The target was a protein from Agaricomycetes annotated as a hypervirulence associated protein TUDOR domain-containing protein, and the sequence used may represent a single domain of it. Its binding site centred on a long, largely polar loop, flanked by strand residues, a second loop and a short helical segment. The binder was an antibody Fv.

Target sequence: MEIMVEYKKGDHVEYRPIAKGSDNVSHSTGEITNVTEEGGQTKYTIRNDNTGKETTYQPPNIVGRT

Starting heavy and light variable domains: VH: QVQLVQSGAEVKKPGASVKVSCKASGYTFTRYPLNWMRQAPGQGLEWMGWIHPGYGLTKYADKFQGRVTFTLDTSISTAYMELSRLRSDDTAVYYCAREFTSAEKREYWGQGTLVTVSS VL: DVVMTQSPLSLPVTLGQPASISCRSSQSLLHDDEYNALHWYLQKPGQSPQLLIYKASNRASGVPDRFSGSGSGTDFTLKISRVEAEDVGVYYCMQSLHFPPTFGQGTKLEIK

A model of the two together, with the target as the first chain:
């Protein structure tokens, strides 16, 4: 069984910002500012390093800690 | 070294199915999506879809929805693309490719698998 | 689907001379005012495609600095400052912002 990677507030991450999941070449970086549970799923709010915009993502959007 | 090795060339008749394998090595198979593309002889590239091995998530281009299925055997770090109800315009080289990462600043592509569909 | 239009489709170039390839998209490729999801690939004869430029202007690993990309929105350009024999092949632009990802038709670069 693959262990799902857990992230926390303050972690700096590389992530796939495009919600349709088709952009495996264009990654962004940012800081996790909130971790929530919605409908039994963990979600991560990430502040983009370049724009400062905060957006909430699902775990598959995150590539890894930087 | 990251490497994607695909199965050998196939010749099929219209109406049949084909299953192309893509064996990965040199990285953690479940960490990164694999994309599938094809290229008809003398033509450009066409994206077919992707699979995330760690989550079992798939996405198919609308054009292939209903005819293509991506599967995995994680015990041997291998992904599969199955295309059914083949027709002559499915003749192409099929590629798997592992997603880009900022640490590596590159993608990795398999060598391609020629599938020929002829009567 | 987003249409990616490349120009020229055939590009004969003298060794040592510059080359320029245009790519236009039917929709803007600027994501969130952060980056353009436009990428360039080179397919050398008999080889798989390889990533050359990502996010319009960033060179992939191992790509010589004579390759550069520019542009934003719908208009993008790949430039080679001095063409070498190893640059022969077909160049594709690809957009990854709008589902599904789509490629341009390709530009075949040849030494004349």
């Amino acid at each position: 069984m693959e262990i799902m990677v857990e992230y926390k507030k303050g972690d700096h991450v590389e992530y796939r910002p495009i919600a349709k999941g088709s952009d495996n070449v264009s990654h962004s970086t940012g800081e996790i500012t909130n971790v929530t549970e919605e409908g039994g799923q963990t979600k991560y709010t990430i502040r983009n390093d370049n724009t400062g915009k905060e957006t909430t993502y699902q775990p598959p959007n995150i590539v890894g800690r930087t | 070294q990251v490497q994607l090795v695909q199965s050998g060339a196939e010749v099929k008749k219209p109406g049949a199915s084909v299953k192309v394998s893509c064996k990965a090595s040199g990285y953690t198979f479940t960490r990164y999506p694999l994309n599938w593309m094809r290229q008809a002889p003398g033509q450009g590239l066409e994206w077919m879809g992707w699979i995330h091995p760690g989550y079992g998530l798939t996405k198919y281009a609308d054009k292939f929805q209903g005819r293509v299925t991506f599967t995995l055997d994680t015990s041997i770090s291998t992904a599969y693309m199955e295309l059914s109800r083949l027709r002559s315009d499915d003749t192409a080289v099929y590629y798997c490719a592992r997603e880009f990462t900022s640490a590596e600043k590159r993608e990795y592509w398999g060598q391609g698998t020629l599938v020929t569909v002829s009567s | 689907d987003v249409v990616m239009t490349q120009s020229p489709l055939s590009l004969p170039v003298t060794l040592g001379q510059p080359a320029s390839i245009s790519c236009r998209s039917s929709q803007s490729l600027l994501h969130d005012d952060e980056y353009n999801a436009l990428h360039w690939y080179l397919q050398k004869p008999g080889q798989s495609p390889q990533l050359l430029i990502y996010k319009a202007s960033n060179r992939a690993s191992g790509v010589p600095d004579r390759f550069s990309g520019s542009g934003s929105g719908t208009d993008f350009t790949l430039k080679i400052s001095r063409v070498e024999a190893e640059d022969v092949g077909v160049y594709y632009c690809m957009q990854s912002l709008h589902f599904p990802p789509t490629f341009g038709q390709g530009t075949k670069l040849e030494i004349k």

All structures and changes in binding were predicted by computation, and none was checked experimentally. Residues are numbered sequentially along each chain, without an antibody numbering scheme, and the long target loop spans R16 to H27. Each step made one replacement in the parent, meaning the best design up to that point.

## Step 1: Light chain position 39

With H to Y at light position 39, the binder was predicted to perform on a par with the parent. This CDR-L1 histidine lay against target V25 and hydrogen-bonded to target S26, and tyrosine did the same. Either polar ring appeared able to fill the role, and histidine was kept.

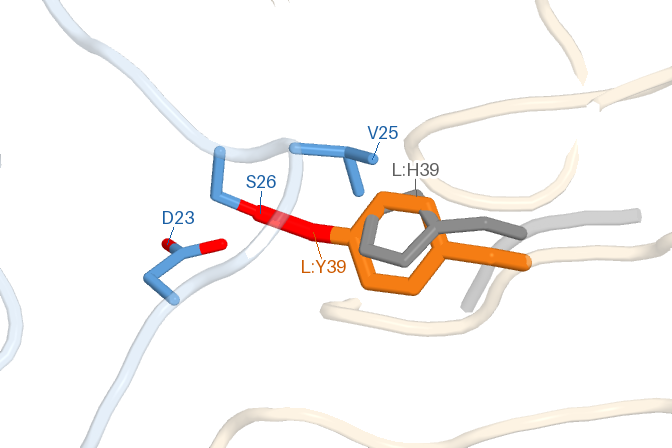
H to Y at light position 39, with the old side chain in gray, the new one in orange and target D23, V25 and S26 in blue. Each close-up shows one of several predicted models, with close polar atoms joined by dashes; the text counts only contacts that most of the models share.

## Step 2: Light chain position 101

The computed verdict on P to L at light position 101 was unchanged binding. Both residues rested against target S22 from CDR-L3. Light H39 gained contact with target S26 while light F99 lost contact with target K20, an exchange with no evident net benefit. Proline stayed.

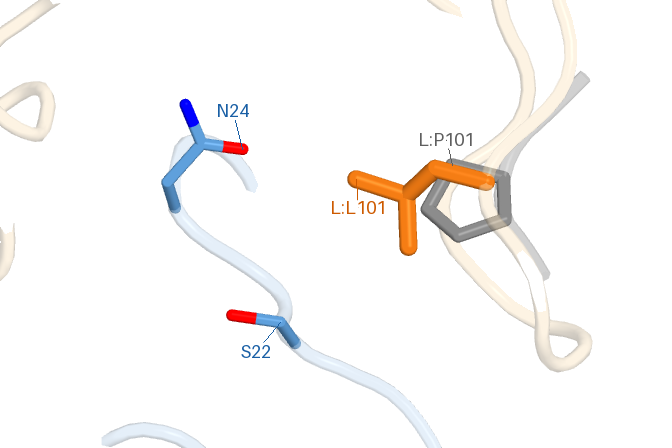
P to L at light position 101, beside target S22 and N24.

## Step 3: Heavy chain position 50

When W to L at heavy position 50 was assessed, the modelled binder performed like the parent. In CDR-H2, tryptophan covered target G21 and S22 and hydrogen-bonded to the G21 backbone, whereas leucine kept only the S22 contact. Light Y35 also reached target I18, and heavy L57 left target P60. The hydrogen bond seemed dispensable, although tryptophan was retained.

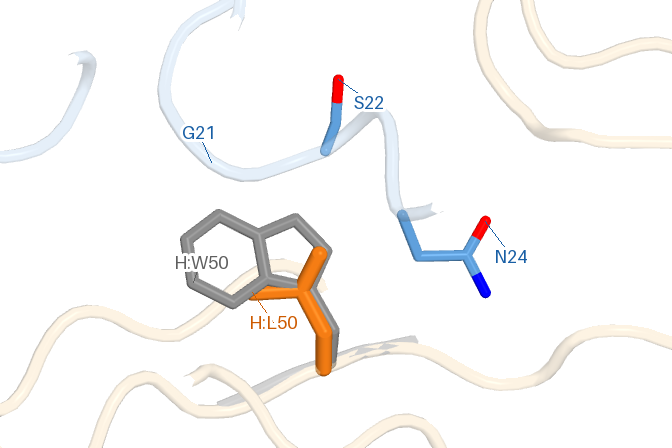
W to L at heavy position 50, with target G21, S22 and N24.

## Step 4: Heavy chain position 30

Introduced into CDR-H1, T to H at heavy position 30 was neutral for predicted binding. Threonine had no stable partner, while histidine reached target E2 near the amino terminus. Framework residue heavy W47 meanwhile lost contact with target S22. The replacement was not carried forward.

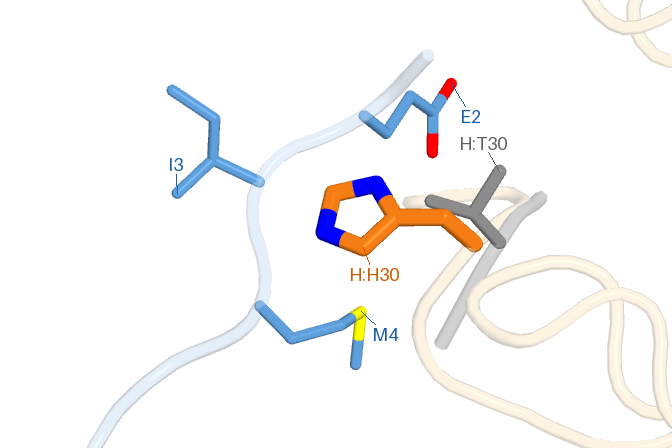
T to H at heavy position 30, near target E2, I3 and M4.

## Step 5: Heavy chain position 102

Against the target, the form with S to L at heavy position 102 was predicted to perform better than the parent. This CDR-H3 serine had hydrogen-bonded to target E14 through both backbone and side chain. Leucine preserved the backbone bond and settled against target E14 and H27. The heavy F100 backbone also gained a hydrogen bond to target H27, while heavy R31 lost its bond to the target V63 backbone.

A hydroxyl can bond to water as readily as to a protein partner, so the surface buried by leucine may have been worth more than the bond it displaced. This variant became the parent.

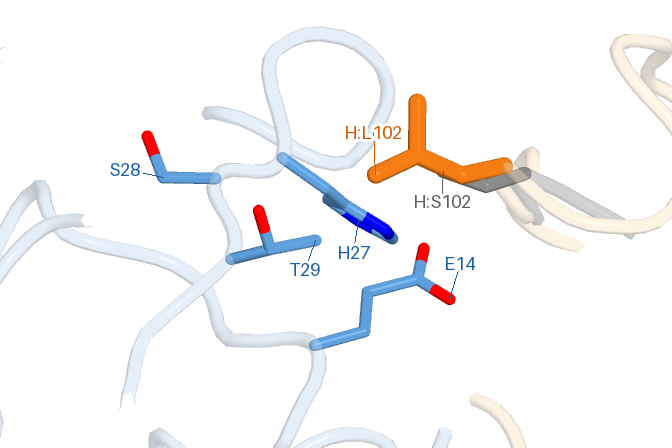
S to L at heavy position 102, with target E14, H27, S28 and T29.

## Step 6: Light chain position 97

For L to T at light position 97, the prediction was unchanged binding. The CDR-L3 leucine had leaned on target I18, but the smaller threonine only grazed target K20 and G21. Light D32 lost its contact and salt bridge with target K53, and light Y35 its contact with target P17. The contacts did not explain why these losses were tolerated. Leucine remained.

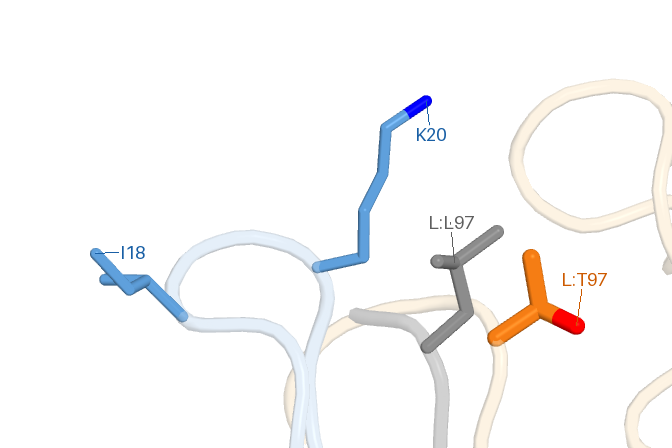
L to T at light position 97, beside target I18 and K20.

## Step 7: Light chain position 34

On assessment of E to T at light position 34, the binder was predicted to underperform the parent by a large margin. From CDR-L1, glutamate had hydrogen-bonded to target S28, N48 and N50 and lain against N50 and T51. Threonine held only the T51 contact.

Threonine was probably too short to replace a carboxylate that accepted bonds from neighbouring hydroxyl and amide groups. A restored bond from heavy R31 to the target V63 backbone and a new contact between heavy L102 and target S28 did not compensate, and glutamate was kept.

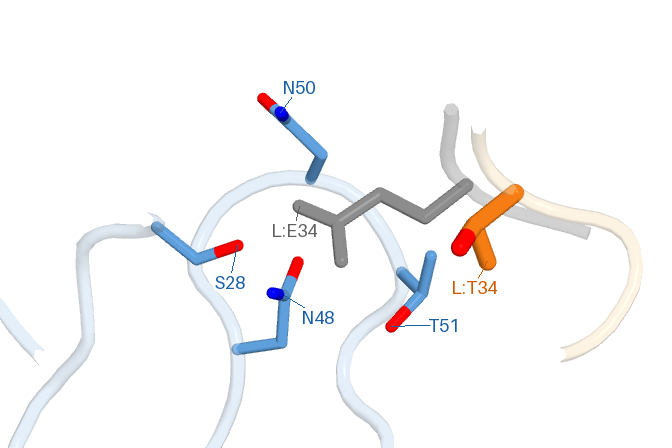
E to T at light position 34, with target S28, N48, N50 and T51.

## Step 8: Heavy chain position 54

Placed in CDR-H2, G to Y at heavy position 54 made no appreciable difference to computed binding. Glycine scarcely met target E2, whereas tyrosine lay against both E2 and M4. Covering this edge of the site apparently added little, and the parent stood.

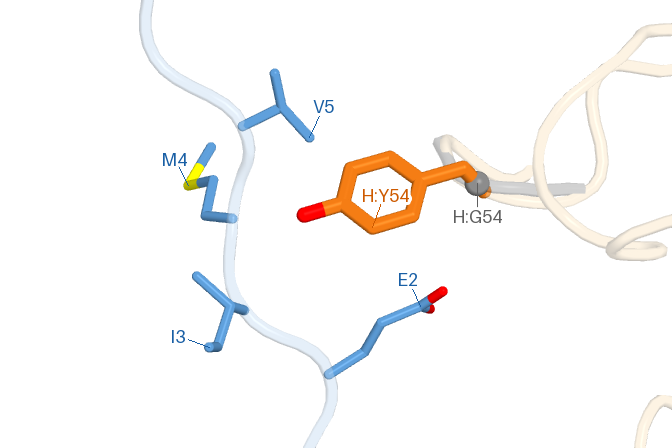
G to Y at heavy position 54, near target E2, I3, M4 and V5.

## Step 9: Light chain position 35

The form carrying Y to L at light position 35 was predicted to bind less well than the parent. The CDR-L1 tyrosine had rested on target P17 and S26 and hydrogen-bonded to target D23 and the S26 backbone. Leucine made only a glancing contact with target N50. Light E34 also lost its bonds to target N48 and N50, and light D32 no longer packed against target K53. These wider losses suggested that the ring helped to position its own loop. Tyrosine was retained.

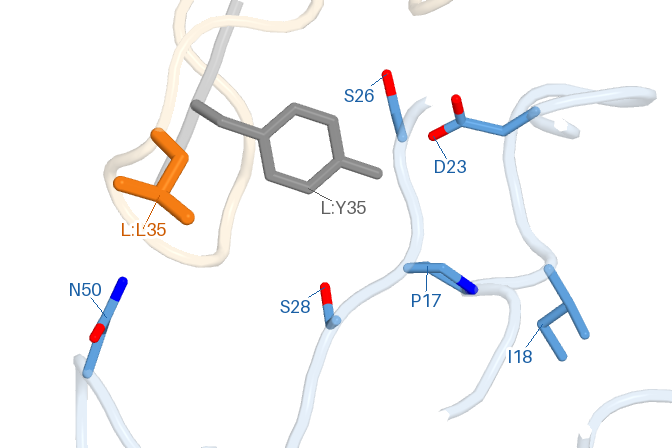
Y to L at light position 35, with target P17, D23, S26 and N50 among the residues shown.

## Step 10: Heavy chain position 59

The computed verdict on K to D at heavy position 59 was improved binding. This CDR-H2 lysine had bonded to the target K20 backbone in the starting design, but in the current parent it only brushed K20, as did aspartate. Elsewhere, light H31 lost contact with target P17.

Direct contacts therefore did not account for the gain. One plausible reason was electrostatic, since a negative charge near target K20 would turn repulsion into attraction even without a salt bridge. The replacement was carried forward alongside heavy L102.

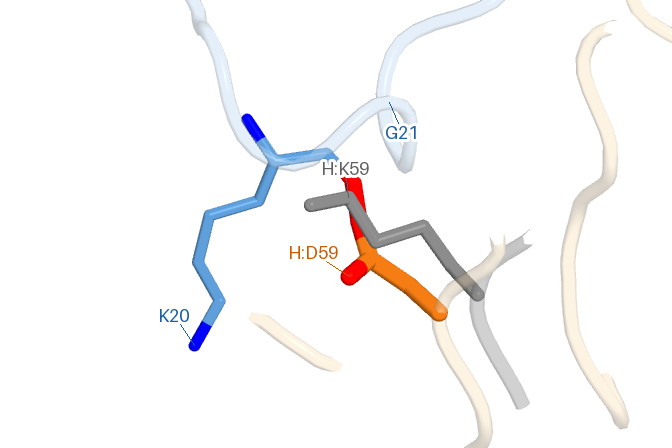
K to D at heavy position 59, near target K20 and G21.

## Step 11: Light chain position 31

Assessed with H to W at light position 31, the binder matched the parent in predicted binding. The CDR-L1 histidine touched target I18, and the larger tryptophan spanned both P17 and I18. The smaller ring seemed sufficient for this nonpolar patch and was kept.

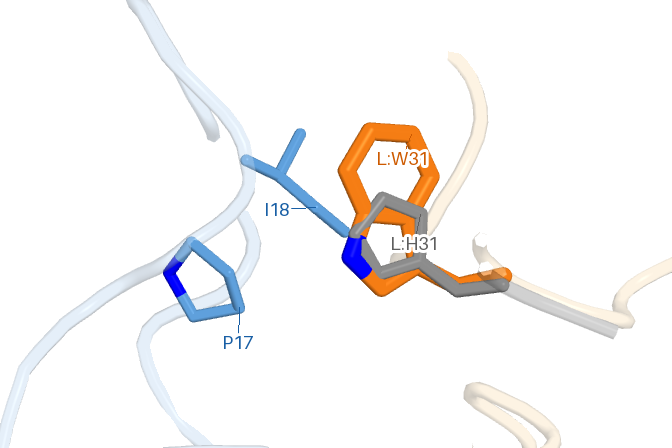
H to W at light position 31, beside target P17 and I18.

## Step 12: Heavy chain position 30

In this binder, T to I at heavy position 30 was predicted to be a neutral change. Threonine by now lay against target I3, while isoleucine only skimmed target E2. Heavy W47 lost its contact with target S22, as it had with histidine here. Neither replacement revealed a preference at this CDR-H1 position, and threonine stayed.

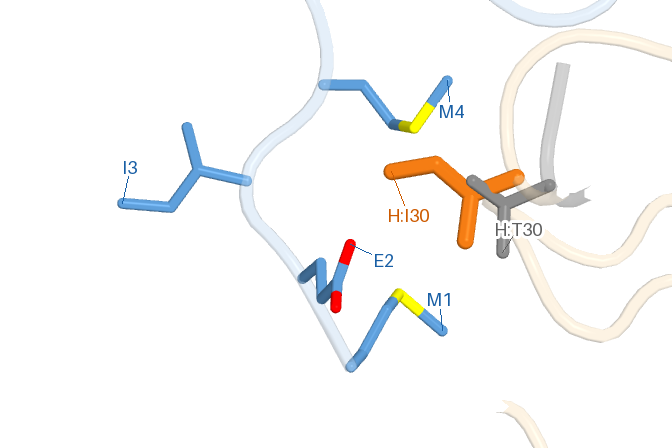
T to I at heavy position 30, with target M1, E2, I3 and M4.

## Step 13: Heavy chain position 54

Against the target, the modelled form with G to R at heavy position 54 performed about as well as the parent. Glycine made marginal contact with target I3, whereas arginine formed a salt bridge with target E6, and heavy D59 gained a hydrogen bond to the target G21 backbone. The cost of ordering and desolvating a large side chain may have offset the new contacts, as perhaps with tyrosine earlier. Glycine was kept.

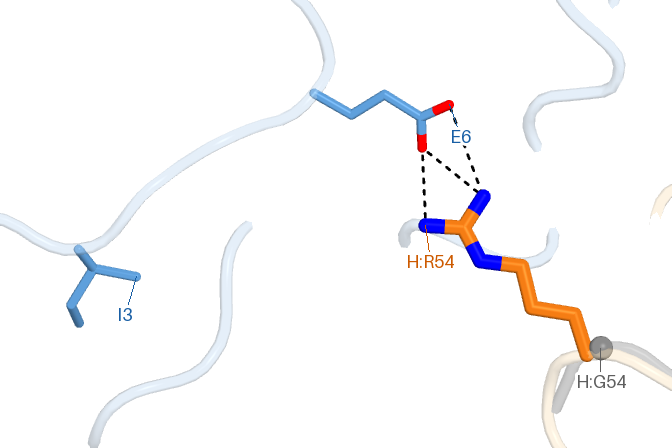
G to R at heavy position 54, near target I3 and E6.

## Step 14: Light chain position 35

The verdict on Y to H at light position 35 was no change in predicted binding. Histidine stayed against target S26 but gave up tyrosine's contact with P17 and its bond to the S26 backbone. Light H31 picked up target P17, and light D33 took over the bonds to target S28 and N48 that light E34 lost. The salt bridge from light D32 to target K53 disappeared.

Set beside the leucine result, this suggested that a flat, polar ring allowed CDR-L1 to remain engaged even as its contacts were redistributed. The parent kept tyrosine.

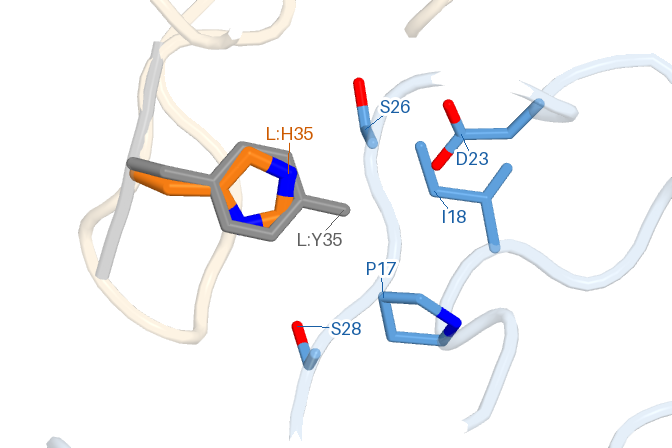
Y to H at light position 35, with target P17, I18, D23, S26 and S28.

## Step 15: Heavy chain position 50

When W to Y at heavy position 50 was evaluated, the binder was expected to perform like the parent. Tryptophan now lay over target K20 and G21. Tyrosine covered these and S22, and heavy N35 gained a hydrogen bond to the target G21 backbone. With leucine also tolerated, the position seemed to accept various bulky residues. Tryptophan remained.

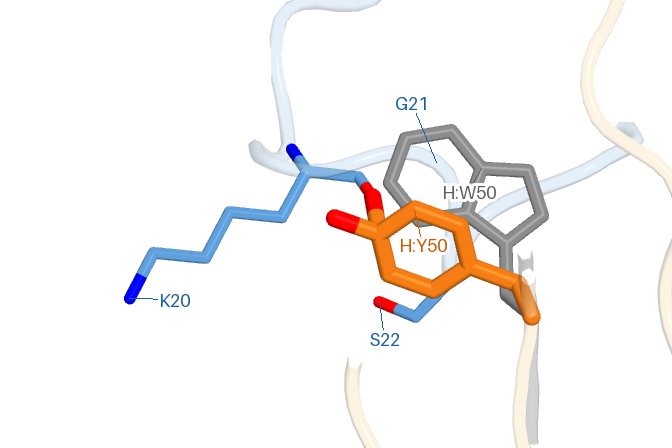
W to Y at heavy position 50, beside target K20, G21 and S22.

## Step 16: Heavy chain position 100

Introduced into CDR-H3, F to A at heavy position 100 was neutral for computed binding. Alanine preserved the hydrogen bonds to target N24 and H27 and still touched target V25, which heavy E107 now also contacted. Those bonds came from the binder's backbone, which probably explained why the ring could be spared. The replacement was not adopted.

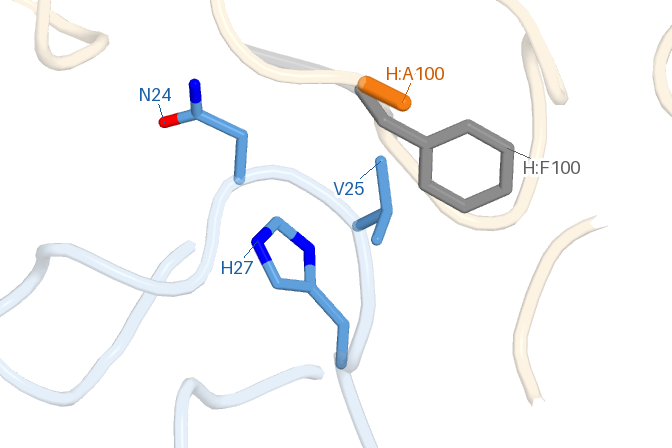
F to A at heavy position 100, with target N24, V25 and H27.

## Step 17: Heavy chain position 28

The form with T to P at heavy position 28 was level with the parent in predicted binding. Neither residue made a lasting contact with the target, and CDR-H1 apparently accommodated the more rigid proline. Threonine was retained.

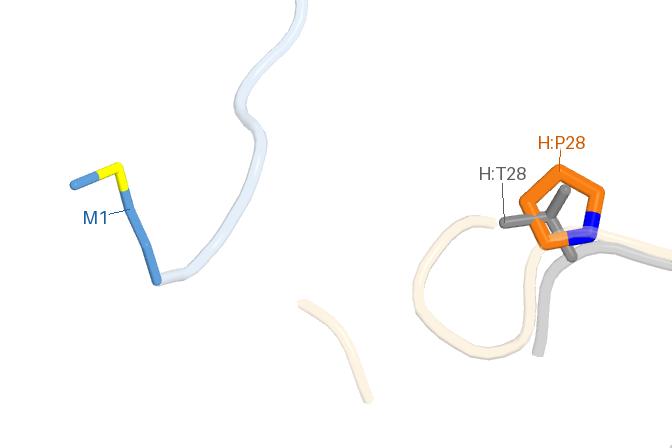
T to P at heavy position 28, shown with target M1.

## Step 18: Light chain position 96

For S to D at light position 96, the computed verdict was improved binding. The CDR-L3 serine had touched and hydrogen-bonded to target D23. Aspartate lost that bond but kept the contact, lay against target S26, and hydrogen-bonded to the S26 side chain and the backbone of V25 and S26. Light H39 also gained packing against target S26.

Backbone amides and a serine hydroxyl are good donors for a carboxylate, which may explain why an acid was favoured so close to the acidic target D23. The replacement was kept.

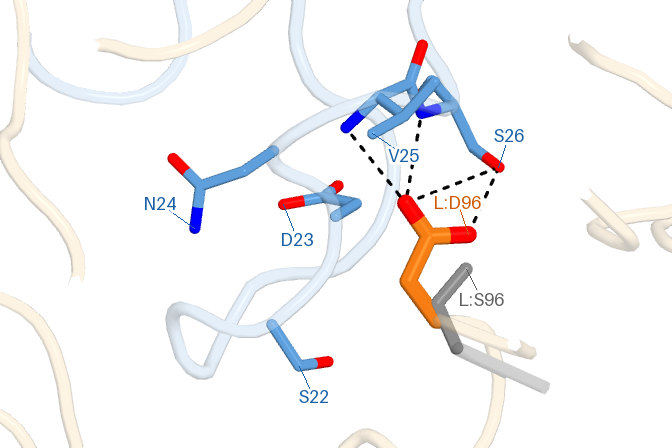
S to D at light position 96, with target S22, D23, N24, V25 and S26.

## The resulting design and the preferences of the target

The best design combined S to L at heavy position 102, K to D at heavy position 59 and S to D at light position 96. It was predicted to bind far better than the starting design, and its interface was modelled with confidence.

Final sequence: VH: QVQLVQSGAEVKKPGASVKVSCKASGYTFTRYPLNWMRQAPGQGLEWMGWIHPGYGLTDYADKFQGRVTFTLDTSISTAYMELSRLRSDDTAVYYCAREFTLAEKREYWGQGTLVTVSS VL: DVVMTQSPLSLPVTLGQPASISCRSSQSLLHDDEYNALHWYLQKPGQSPQLLIYKASNRASGVPDRFSGSGSGTDFTLKISRVEAEDVGVYYCMQDLHFPPTFGQGTKLEIK

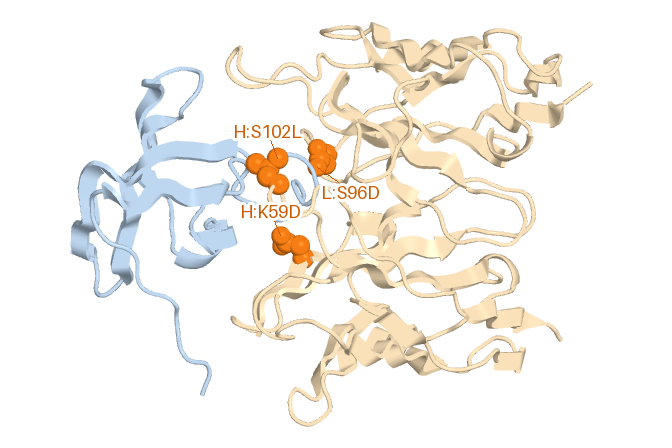
The whole final complex, with the target in pale blue, the binder in pale orange and the side chains that differ from the start as orange spheres.

The predictions favoured a binder that satisfied the polar groups in and around the long target loop. In the light chain, this meant a long acidic side chain at position 34 for target S28, N48 and N50, a polar aromatic ring at position 35 against target S26, and aspartate at position 96 for the backbone of target V25 and S26. In the heavy chain, it meant leucine at position 102 against target E14 and H27, and aspartate in preference to lysine at position 59, near target K20. Heavy position 100 appeared to contribute mainly through its backbone. Heavy E99 paired with target R16, and heavy Y55 covered target P59 and P60, in both the starting and final models, but neither was varied.

The changes to avoid, on these predictions, were shortening light E34 to threonine, which was by far the most damaging, and exchanging the ring at light position 35 for aliphatic leucine. Reaching for the target's amino-terminal residues from heavy positions 30 and 54 brought no predicted benefit, and neither did larger rings at light positions 31 and 39. Modelled binding appeared to depend more on matching the chemistry around the long loop than on enlarging the interface.